Student: How does a nanobody grip a surface where greasy phenylalanines and leucines sit among charged lysines, arginines and glutamate? That is the problem at this site on ATG12, a ubiquitin-like protein from Schizosaccharomyces pombe.

The target is: MTGLVDQQELEKRLATEEDSQNEDIENQLPSIETIINTYREKENRRVNLRFKAIGRTPLLRKTVFSINASQRFEKVTRFLKKELGLPMNSSLVLYVNSSFAPSPDEIVGNLYDNFAIDSHLLINYCINVAFG

The starting nanobody is: EVQLVESGGGLVQPGRSLTLSCAASGFTFSNYAVTWYRQAPGKQRELVAFINSNGTFYADSVKGRFTISRDNAKNSIYLQMNSLRPEDTALYYCAAEDYGRSGNIDGEEYWGQGTQVTVSS

Folding the sequences together gives this model.
């Protein structure tokens, strides 16, 4: 379980809380826009990824990259497919913590915060059987 | 300063050919991954072709018909589009991604303004 609430969940919570609050308290609570902007600034940090091929999968010339923590994991997968010269519909699999393949919608910063070692998120990759 | 300018779009009949160009200033293309994208009205932007240090890639919908190439002497990237079909109608634009010293997956992308390709009878 990550320690962070995603942006969509935060927006829902703020909208619900604002509906339950009366208009007389505007100076006691930050605006929904201010809260959203503060949360977005916390998510604008950059994190380091390290790629490592599994088995006989082709190697990258450069294995360390950075990405904004707010990006979805799908961006990482798309980048790696481009860098390896693979079709976008190919069966490239990426693993974190040597154990699981993140959802395309997972926020990279959450993965980094939970699994990074030595200031890098290690991502293993392999090429599965091509679509036939 | 990186600037990209596309050209070569136009109205053509099905089955004909066009060559799009993307001219760059402020960098050499040999250090960049360069991608041609297209966007038809009401549709999501889609990747058409890209070129990087490892080679070229093509979307399945254009493979065998389109060819991306690099001309270092003119600091330009080209997209040769053969056997054009009405479904190729779209705004085409190039993007350059700087993986160089920064190593940023989502680093600065430089985009052209786009060139319209319309394929109709």
């Amino acid at each position: 379980m990550t320690g962070l609430v995603d942006q969509q969940e935060l927006e829902k919570r703020l909208a619900t809380e604002e509906d339950s609050q009366n208009e007389d308290i505007e100076n006691q609570l930050p605006s929904i826009e201010t809260i959203i902007n503060t949360y977005r600034e916390k998510e604008n940090r950059r994190v380091n990824l390290r790629f490592k091929a599994i088995g006989r999968t082709p190697l990258l010339r450069k294995t360390v990259f950075s990405i904004n923590a707010s990006q979805r994991f799908e961006k990482v997968t798309r980048f790696l497919k481009k860098e390896l010269g693979l079709p976008m519909n190919s069966s490239l699999v990426l693993y974190v913590n040597s154990s699981f393949a993140p959802s395309p919608d997972e926020i990279v910063g959450n993965l980094y915060d939970n699994f990074a070692i030595d200031s890098h998120l290690l991502i293993n990759y392999c090429i599965n059987v091509a679509f036939g | 300063e990186v600037q990209l300018v596309e050209s070569g779009g136009g109205l053509v009949q099905p089955g004909r050919s066009l060559t799009l160009s993307c001219a760059a200033s402020g960098f050499t293309f040999s250090n960049y991954a360069v991608t041609w994208y297209r966007q038809a009205p009401g549709k999501q932007r889609e990747l058409v072709a890209f070129i990087n240090s490892n080679g070229t890639f093509y979307a399945d919908s254009v493979k065998g018909r389109f060819t991306i190439s690099r001309d270092n002497a003119k600091n330009s990237i080209y997209l040769q589009m053969n056997s054009l079909r009405p479904e190729d109608t779209a705004l085409y634009y190039c993007a350059a991604e700087d993986y160089g010293r920064s190593g940023n997956i989502d680093g600065e992308e430089y985009w052209g303004q786009g060139t319209q390709v319309t394929v109709s009878s």

Tutor: It has to cover the nonpolar groups while leaving the charges with water or polar partners. All structures and binding outcomes here are computed, not measured. Numbering runs sequentially along each chain, following no antibody scheme.

Student: Round one changes the binder's isoleucine 105 to tyrosine, in CDR3. What does Ile105 touch, and what happens?

Tutor: The starting design has no reliable placement on the target, so none of its contacts can be assigned. The replacement is a predicted loss and is dropped. The pose stays uncertain, though a bulky, polar-tipped ring may fit poorly here.

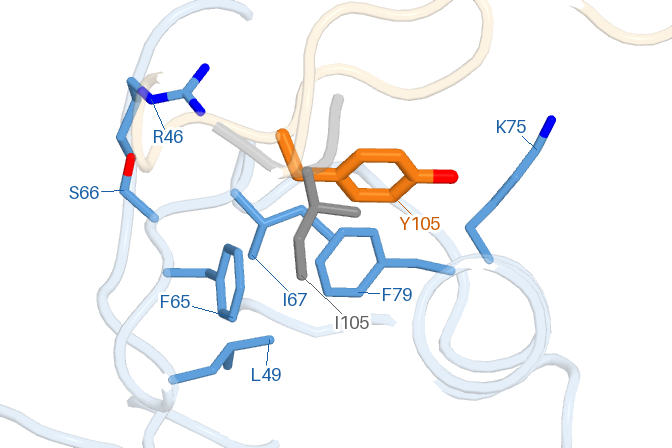
Isoleucine 105 to tyrosine, with the old side chain gray, the new one orange, and target residues including Phe65, Ile67 and Phe79 blue. Dashes in these pictures mark polar contacts in a single prediction; some don't hold up in repeat predictions, and the text doesn't count them.

Student: What about glycine 103 to threonine, in the same loop?

Tutor: That also brings a predicted loss, with no dependable pose. Branching next to the backbone might restrict the loop unfavorably.

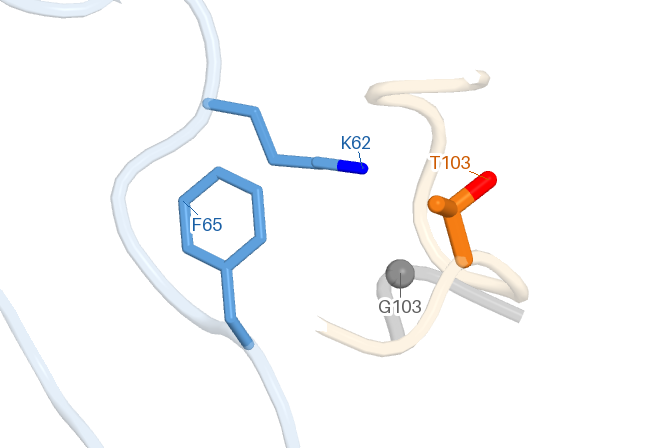
Glycine 103 to threonine, with target Lys62 and Phe65.

Student: And serine 102 to asparagine with asparagine 104 to phenylalanine, both in CDR3?

Tutor: The prediction hardly moves, so the start stays. Adding an aromatic ring in this pair does not settle the pose.

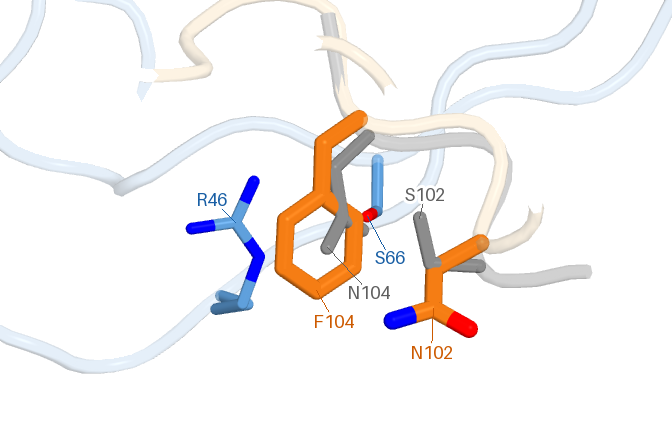
Serine 102 to asparagine and asparagine 104 to phenylalanine, with target Arg46 and Ser66.

Student: Round four takes CDR3's arginine 101 to tryptophan. Does trading a charge for a ring matter?

Tutor: Predicted binding is about level, and there are no trustworthy contacts to interpret.

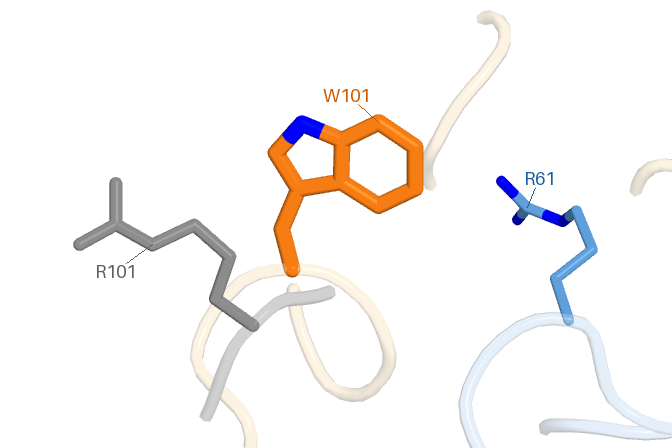
Arginine 101 to tryptophan, with target Arg61 and the old binder overlaid on the new pose.

Student: How about asparagine 52 to histidine in CDR2, together with glycine 103 to tryptophan?

Tutor: The pair gives a predicted loss. Both add bulk, but the pose is unresolved and neither can be blamed alone.

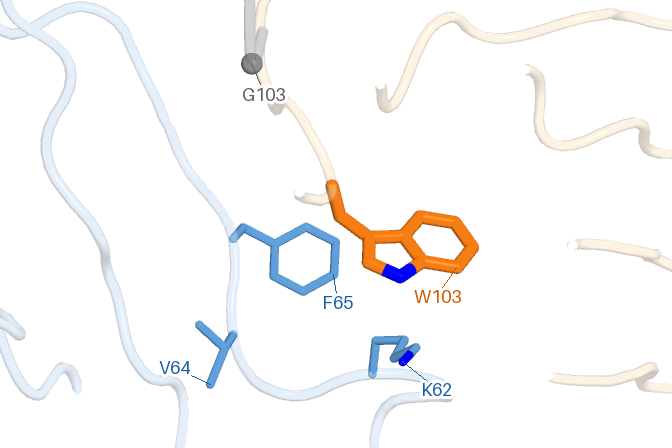
Glycine 103 to tryptophan, with target Lys62, Val64 and Phe65 and the old binder overlaid on the new pose.

Student: What comes of threonine 35 to glutamine in CDR1, plus isoleucine 105 to serine?

Tutor: Another predicted loss, again without a clear placement. Serine gives up nonpolar surface, which could matter, but so could the longer glutamine.

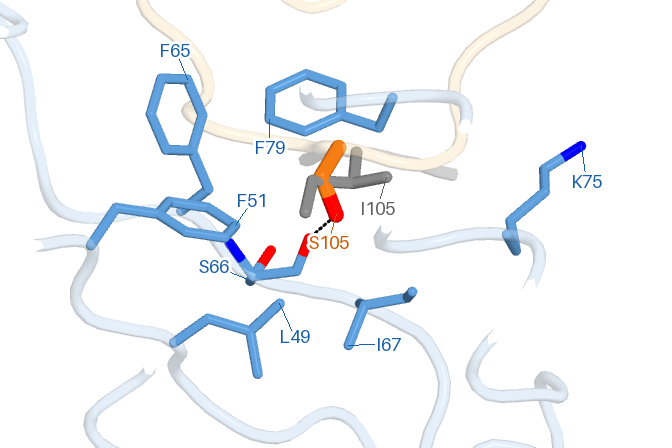
Isoleucine 105 to serine, with target residues including Phe65, Ile67 and Phe79.

Student: Round seven changes phenylalanine 57 to isoleucine, in CDR2.

Tutor: That is probably a predicted loss, and it is not kept. No reliable contacts explain it.

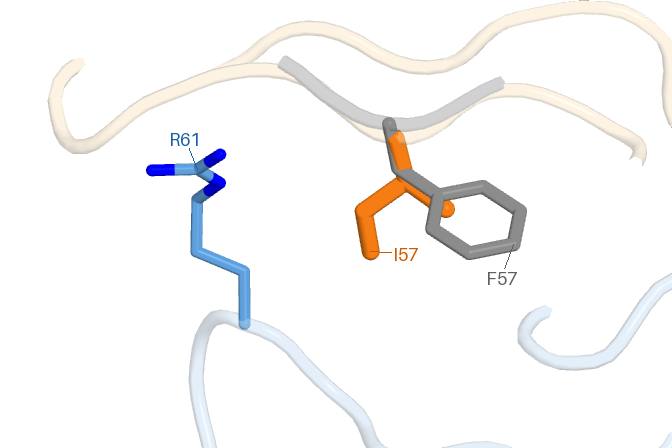
Phenylalanine 57 to isoleucine, with target Arg61 and the old binder overlaid on the new pose.

Student: And a polar replacement there, phenylalanine 57 to glutamine?

Tutor: Predicted binding is essentially unchanged. Gln57 does lie against target Leu86 and hydrogen-bond to its backbone, but those contacts bring no evident advantage.

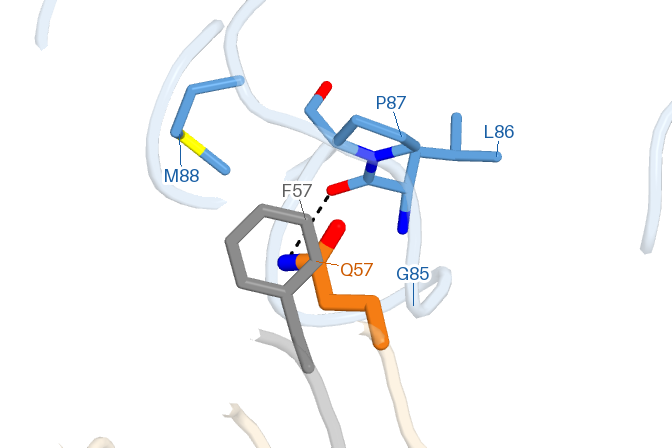
Phenylalanine 57 to glutamine, with target Gly85, Leu86, Pro87 and Met88.

Student: Next come asparagine 54 to glycine, in CDR2, and isoleucine 105 to valine.

Tutor: The predictions lean toward a loss, with some doubt. Both replacements remove side-chain atoms, but the uncertain pose cannot show which might be missed.

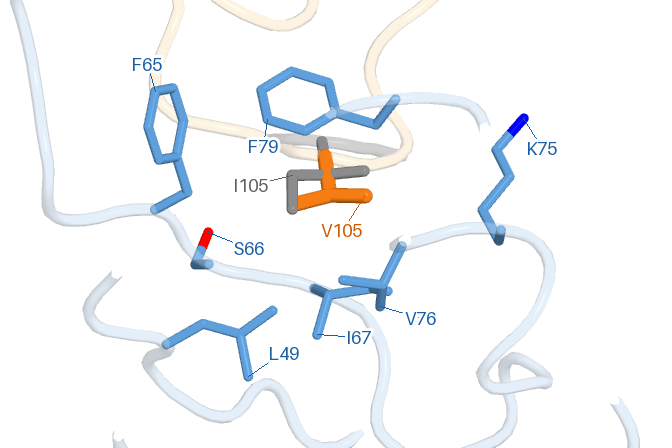
Isoleucine 105 to valine, with target residues including Phe65, Val76 and Phe79.

Student: What about isoleucine 105 to methionine alone?

Tutor: Neither a gain nor a loss is predicted, and the pose remains unsettled. A flexible nonpolar chain seems better tolerated here than tyrosine.

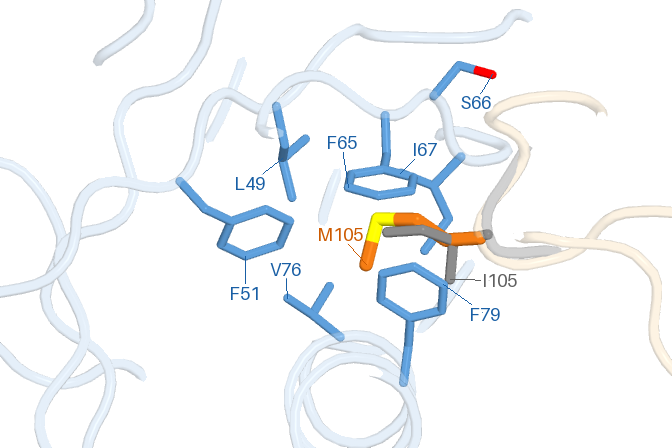
Isoleucine 105 to methionine, with target residues including Phe65, Ile67 and Val76.

Student: Round eleven combines phenylalanine 57 to valine, glycine 103 to threonine and asparagine 104 to leucine.

Tutor: A predicted loss leaves the start as the best design so far. There is no firm pose, though Thr103 may contribute, since it is unfavorable alone.

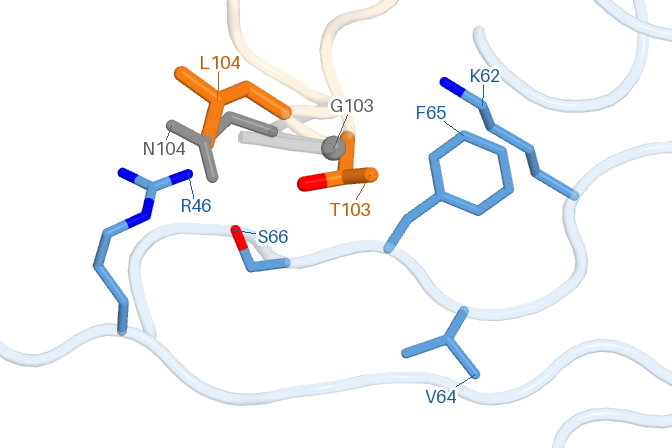
Glycine 103 to threonine and asparagine 104 to leucine, with target residues including Arg46, Lys62 and Phe65.

Student: Round twelve combines phenylalanine 57 to tyrosine with two CDR3 replacements, glutamate 97 to glutamine and glycine 103 to leucine.

Tutor: This is a predicted gain, and all three carry forward. In the now defined pose, Leu103 rests against target Lys62 and Phe65, and its backbone hydrogen-bonds to that of Ser66 on a target strand. Tyr57 meets target Leu84 and Gly85, while Gln97 only grazes Lys82. Leucine plausibly helps by covering the phenyl ring and the lysine's hydrocarbon stem, but no replacement is isolated here.

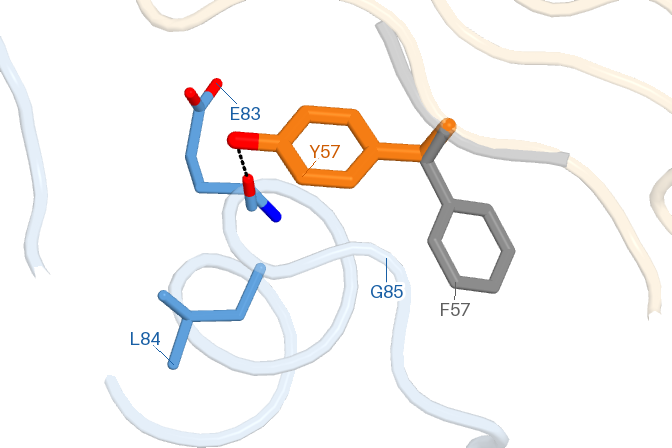
Phenylalanine 57 to tyrosine, with target Glu83, Leu84 and Gly85 and the old binder overlaid on the new pose.

Student: From that design, what about tyrosine 99 to phenylalanine, serine 102 to asparagine and asparagine 104 to serine, all in CDR3?

Tutor: Tyr99 lies against target Phe79 and Glu83, hydrogen-bonding to the latter. Ser102 bonds through its backbone to target Ser66, and Asn104 touches and hydrogen-bonds to target Arg46. The result is a large predicted loss, and the pose becomes unreliable. Phenylalanine lacks the hydroxyl that can bond to Glu83, a plausible cause, although the other replacements may share responsibility.

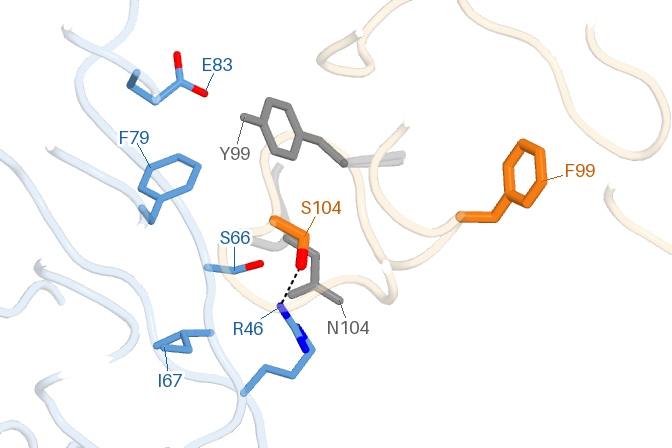
Tyrosine 99 to phenylalanine and asparagine 104 to serine, with target residues including Arg46, Phe79 and Glu83.

Student: Round fourteen pairs asparagine 52 to serine with asparagine 104 to arginine.

Tutor: Asn52 touches and hydrogen-bonds to target Glu83, as Asn104 does with target Arg46. A large predicted gain makes this the best design so far. Ser52 keeps the Glu83 bond, Arg104 lies against Arg46 without the hydrogen bond, and the binder's Tyr99 now reaches target Phe65. The smaller serine might let the loops settle more closely. Still, the contacts don't explain so large a gain, especially with two positive side chains together.

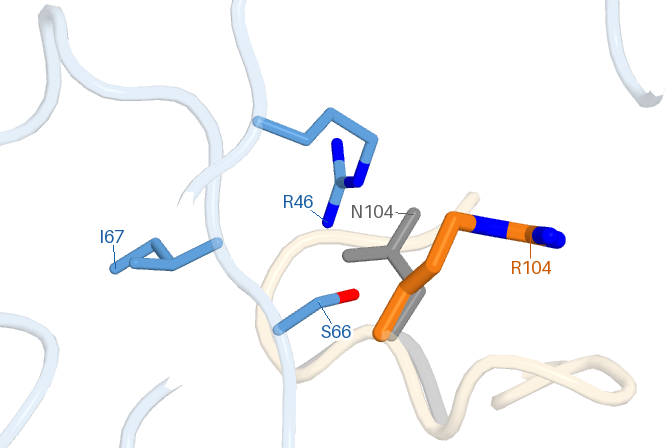
Asparagine 104 to arginine, with target Arg46, Ser66 and Ile67.

Student: Then how do asparagine 54 to aspartate and arginine 104 to glutamine fare?

Tutor: Asn54 touches target Leu60 and hydrogen-bonds to Glu83 and the backbones of Arg61 and Lys62, while Arg104 leans on target Arg46. The predicted loss is large, and no dependable pose remains. Aspartate lacks the amide's hydrogen-bond donor and would put negative charge beside Glu83. That may be the reason, though losing Arg104 could also count.

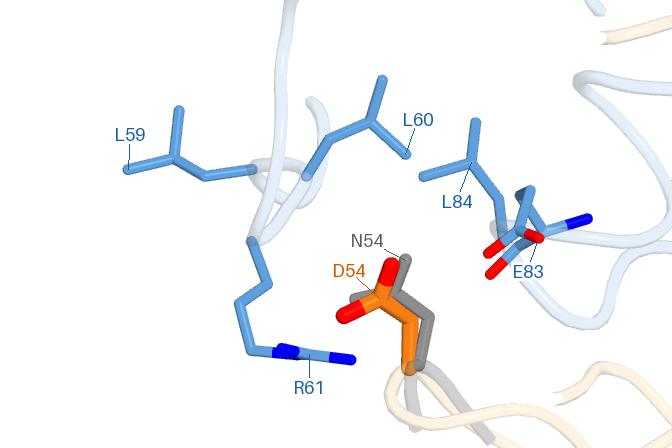
Asparagine 54 to aspartate, with target residues including Leu60, Arg61 and Glu83 and the old binder overlaid on the new pose.

Student: What about phenylalanine 50 to asparagine, in CDR2, with tyrosine 99 to asparagine?

Tutor: Phe50 covers target Lys82 and Glu83, and Tyr99 contacts target Phe65, Phe79 and Glu83, with its hydrogen bond to the last. Replacing both causes a large predicted loss. Asn50 merely brushes Lys82, and Asn99 retains only Phe79. The binder's Thr35 and Ser102 lose their bonds to Lys82 and Ser66, and Leu103 leaves Lys62. New contacts from Tyr57 to target Leu84 and Gly85, and from Leu103 to target Leu4, do not compensate. Short amides probably cannot fill the space the rings occupy.

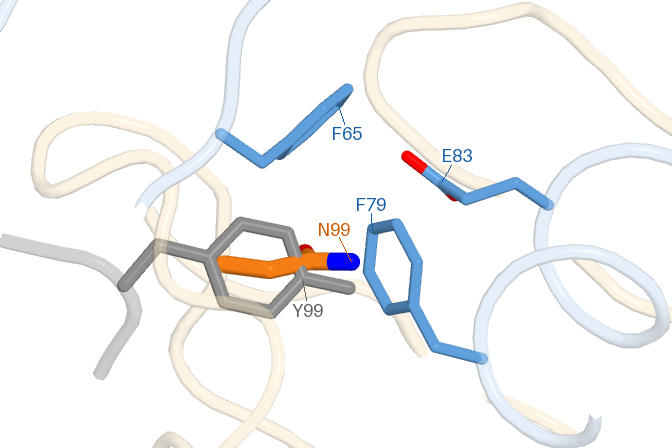
Tyrosine 99 to asparagine, with target Phe65, Phe79 and Glu83.

Student: And leucine 103 to tryptophan?

Tutor: Leu103 sits against target Lys62 and Phe65, with its backbone bond to Ser66. Here a gain is predicted, and the replacement is kept. Trp103 has the same partners, so its broad ring may simply cover them better. Elsewhere, Asn54 gains packing against target Lys62, and Tyr99 loses packing against Glu83 while keeping the hydrogen bond. Tryptophan here is also part of round five's predicted loss, so its effect may depend on the surrounding design, or His52 may mask it there.

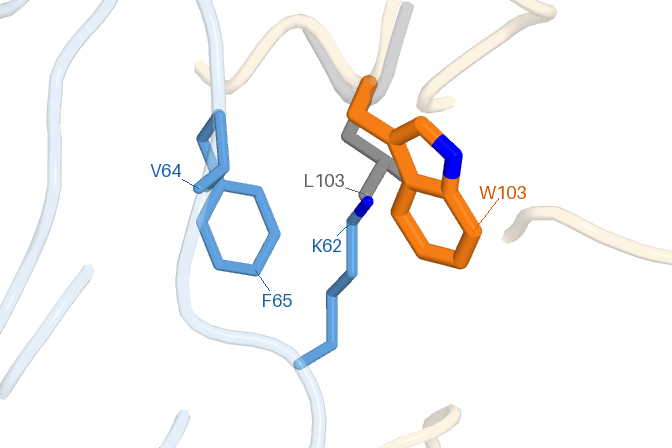
Leucine 103 to tryptophan, with target Lys62, Val64 and Phe65.

Student: Which design is best overall?

Tutor: This one, carrying Ser52, Tyr57, Gln97, Trp103 and Arg104. It shows a large predicted gain over the start and a confidently modelled interface.

Its sequence is: EVQLVESGGGLVQPGRSLTLSCAASGFTFSNYAVTWYRQAPGKQRELVAFISSNGTYYADSVKGRFTISRDNAKNSIYLQMNSLRPEDTALYYCAAQDYGRSWRIDGEEYWGQGTQVTVSS

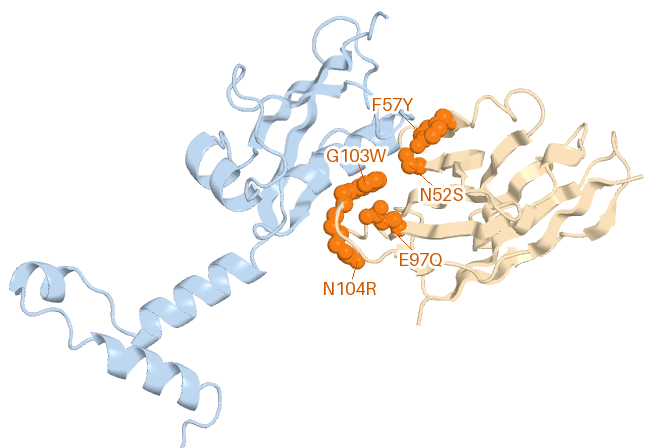
The final complex, with the target pale blue, the binder pale orange and side chains that differ from the start as orange spheres.

Student: So what does this target want from a binder?

Tutor: The predictions favor nonpolar cover around target Phe65 and Phe79, supplied by tryptophan at 103, tyrosine at 99 and a chain such as isoleucine at 105, which also reaches target Ile67 and Val76. The binder's backbone at 102, 103 and 105 hydrogen-bonds to target Ser66, aligning CDR3 with that strand.

They also favor partners for the surrounding charges. Target Glu83 takes hydrogen bonds from the neutral donors Ser52, Asn54 and Tyr99. Target Lys82 bonds to Thr35 and framework Tyr37, forms a salt bridge with Glu109, and lies against the rings of Phe50 and Tyr57. Target Arg46 forms a salt bridge with Asp106 and touches Arg104. The roles of Tyr37, Asp106 and Glu109 rest on modelled contacts alone.

The predictions disfavor threonine at 103 and tyrosine at 105, at least in the starting design. Combined replacements further suggest avoiding a negative charge at 54, removal of the hydroxyl at 99, and small polar side chains in place of the rings at 50 and 99.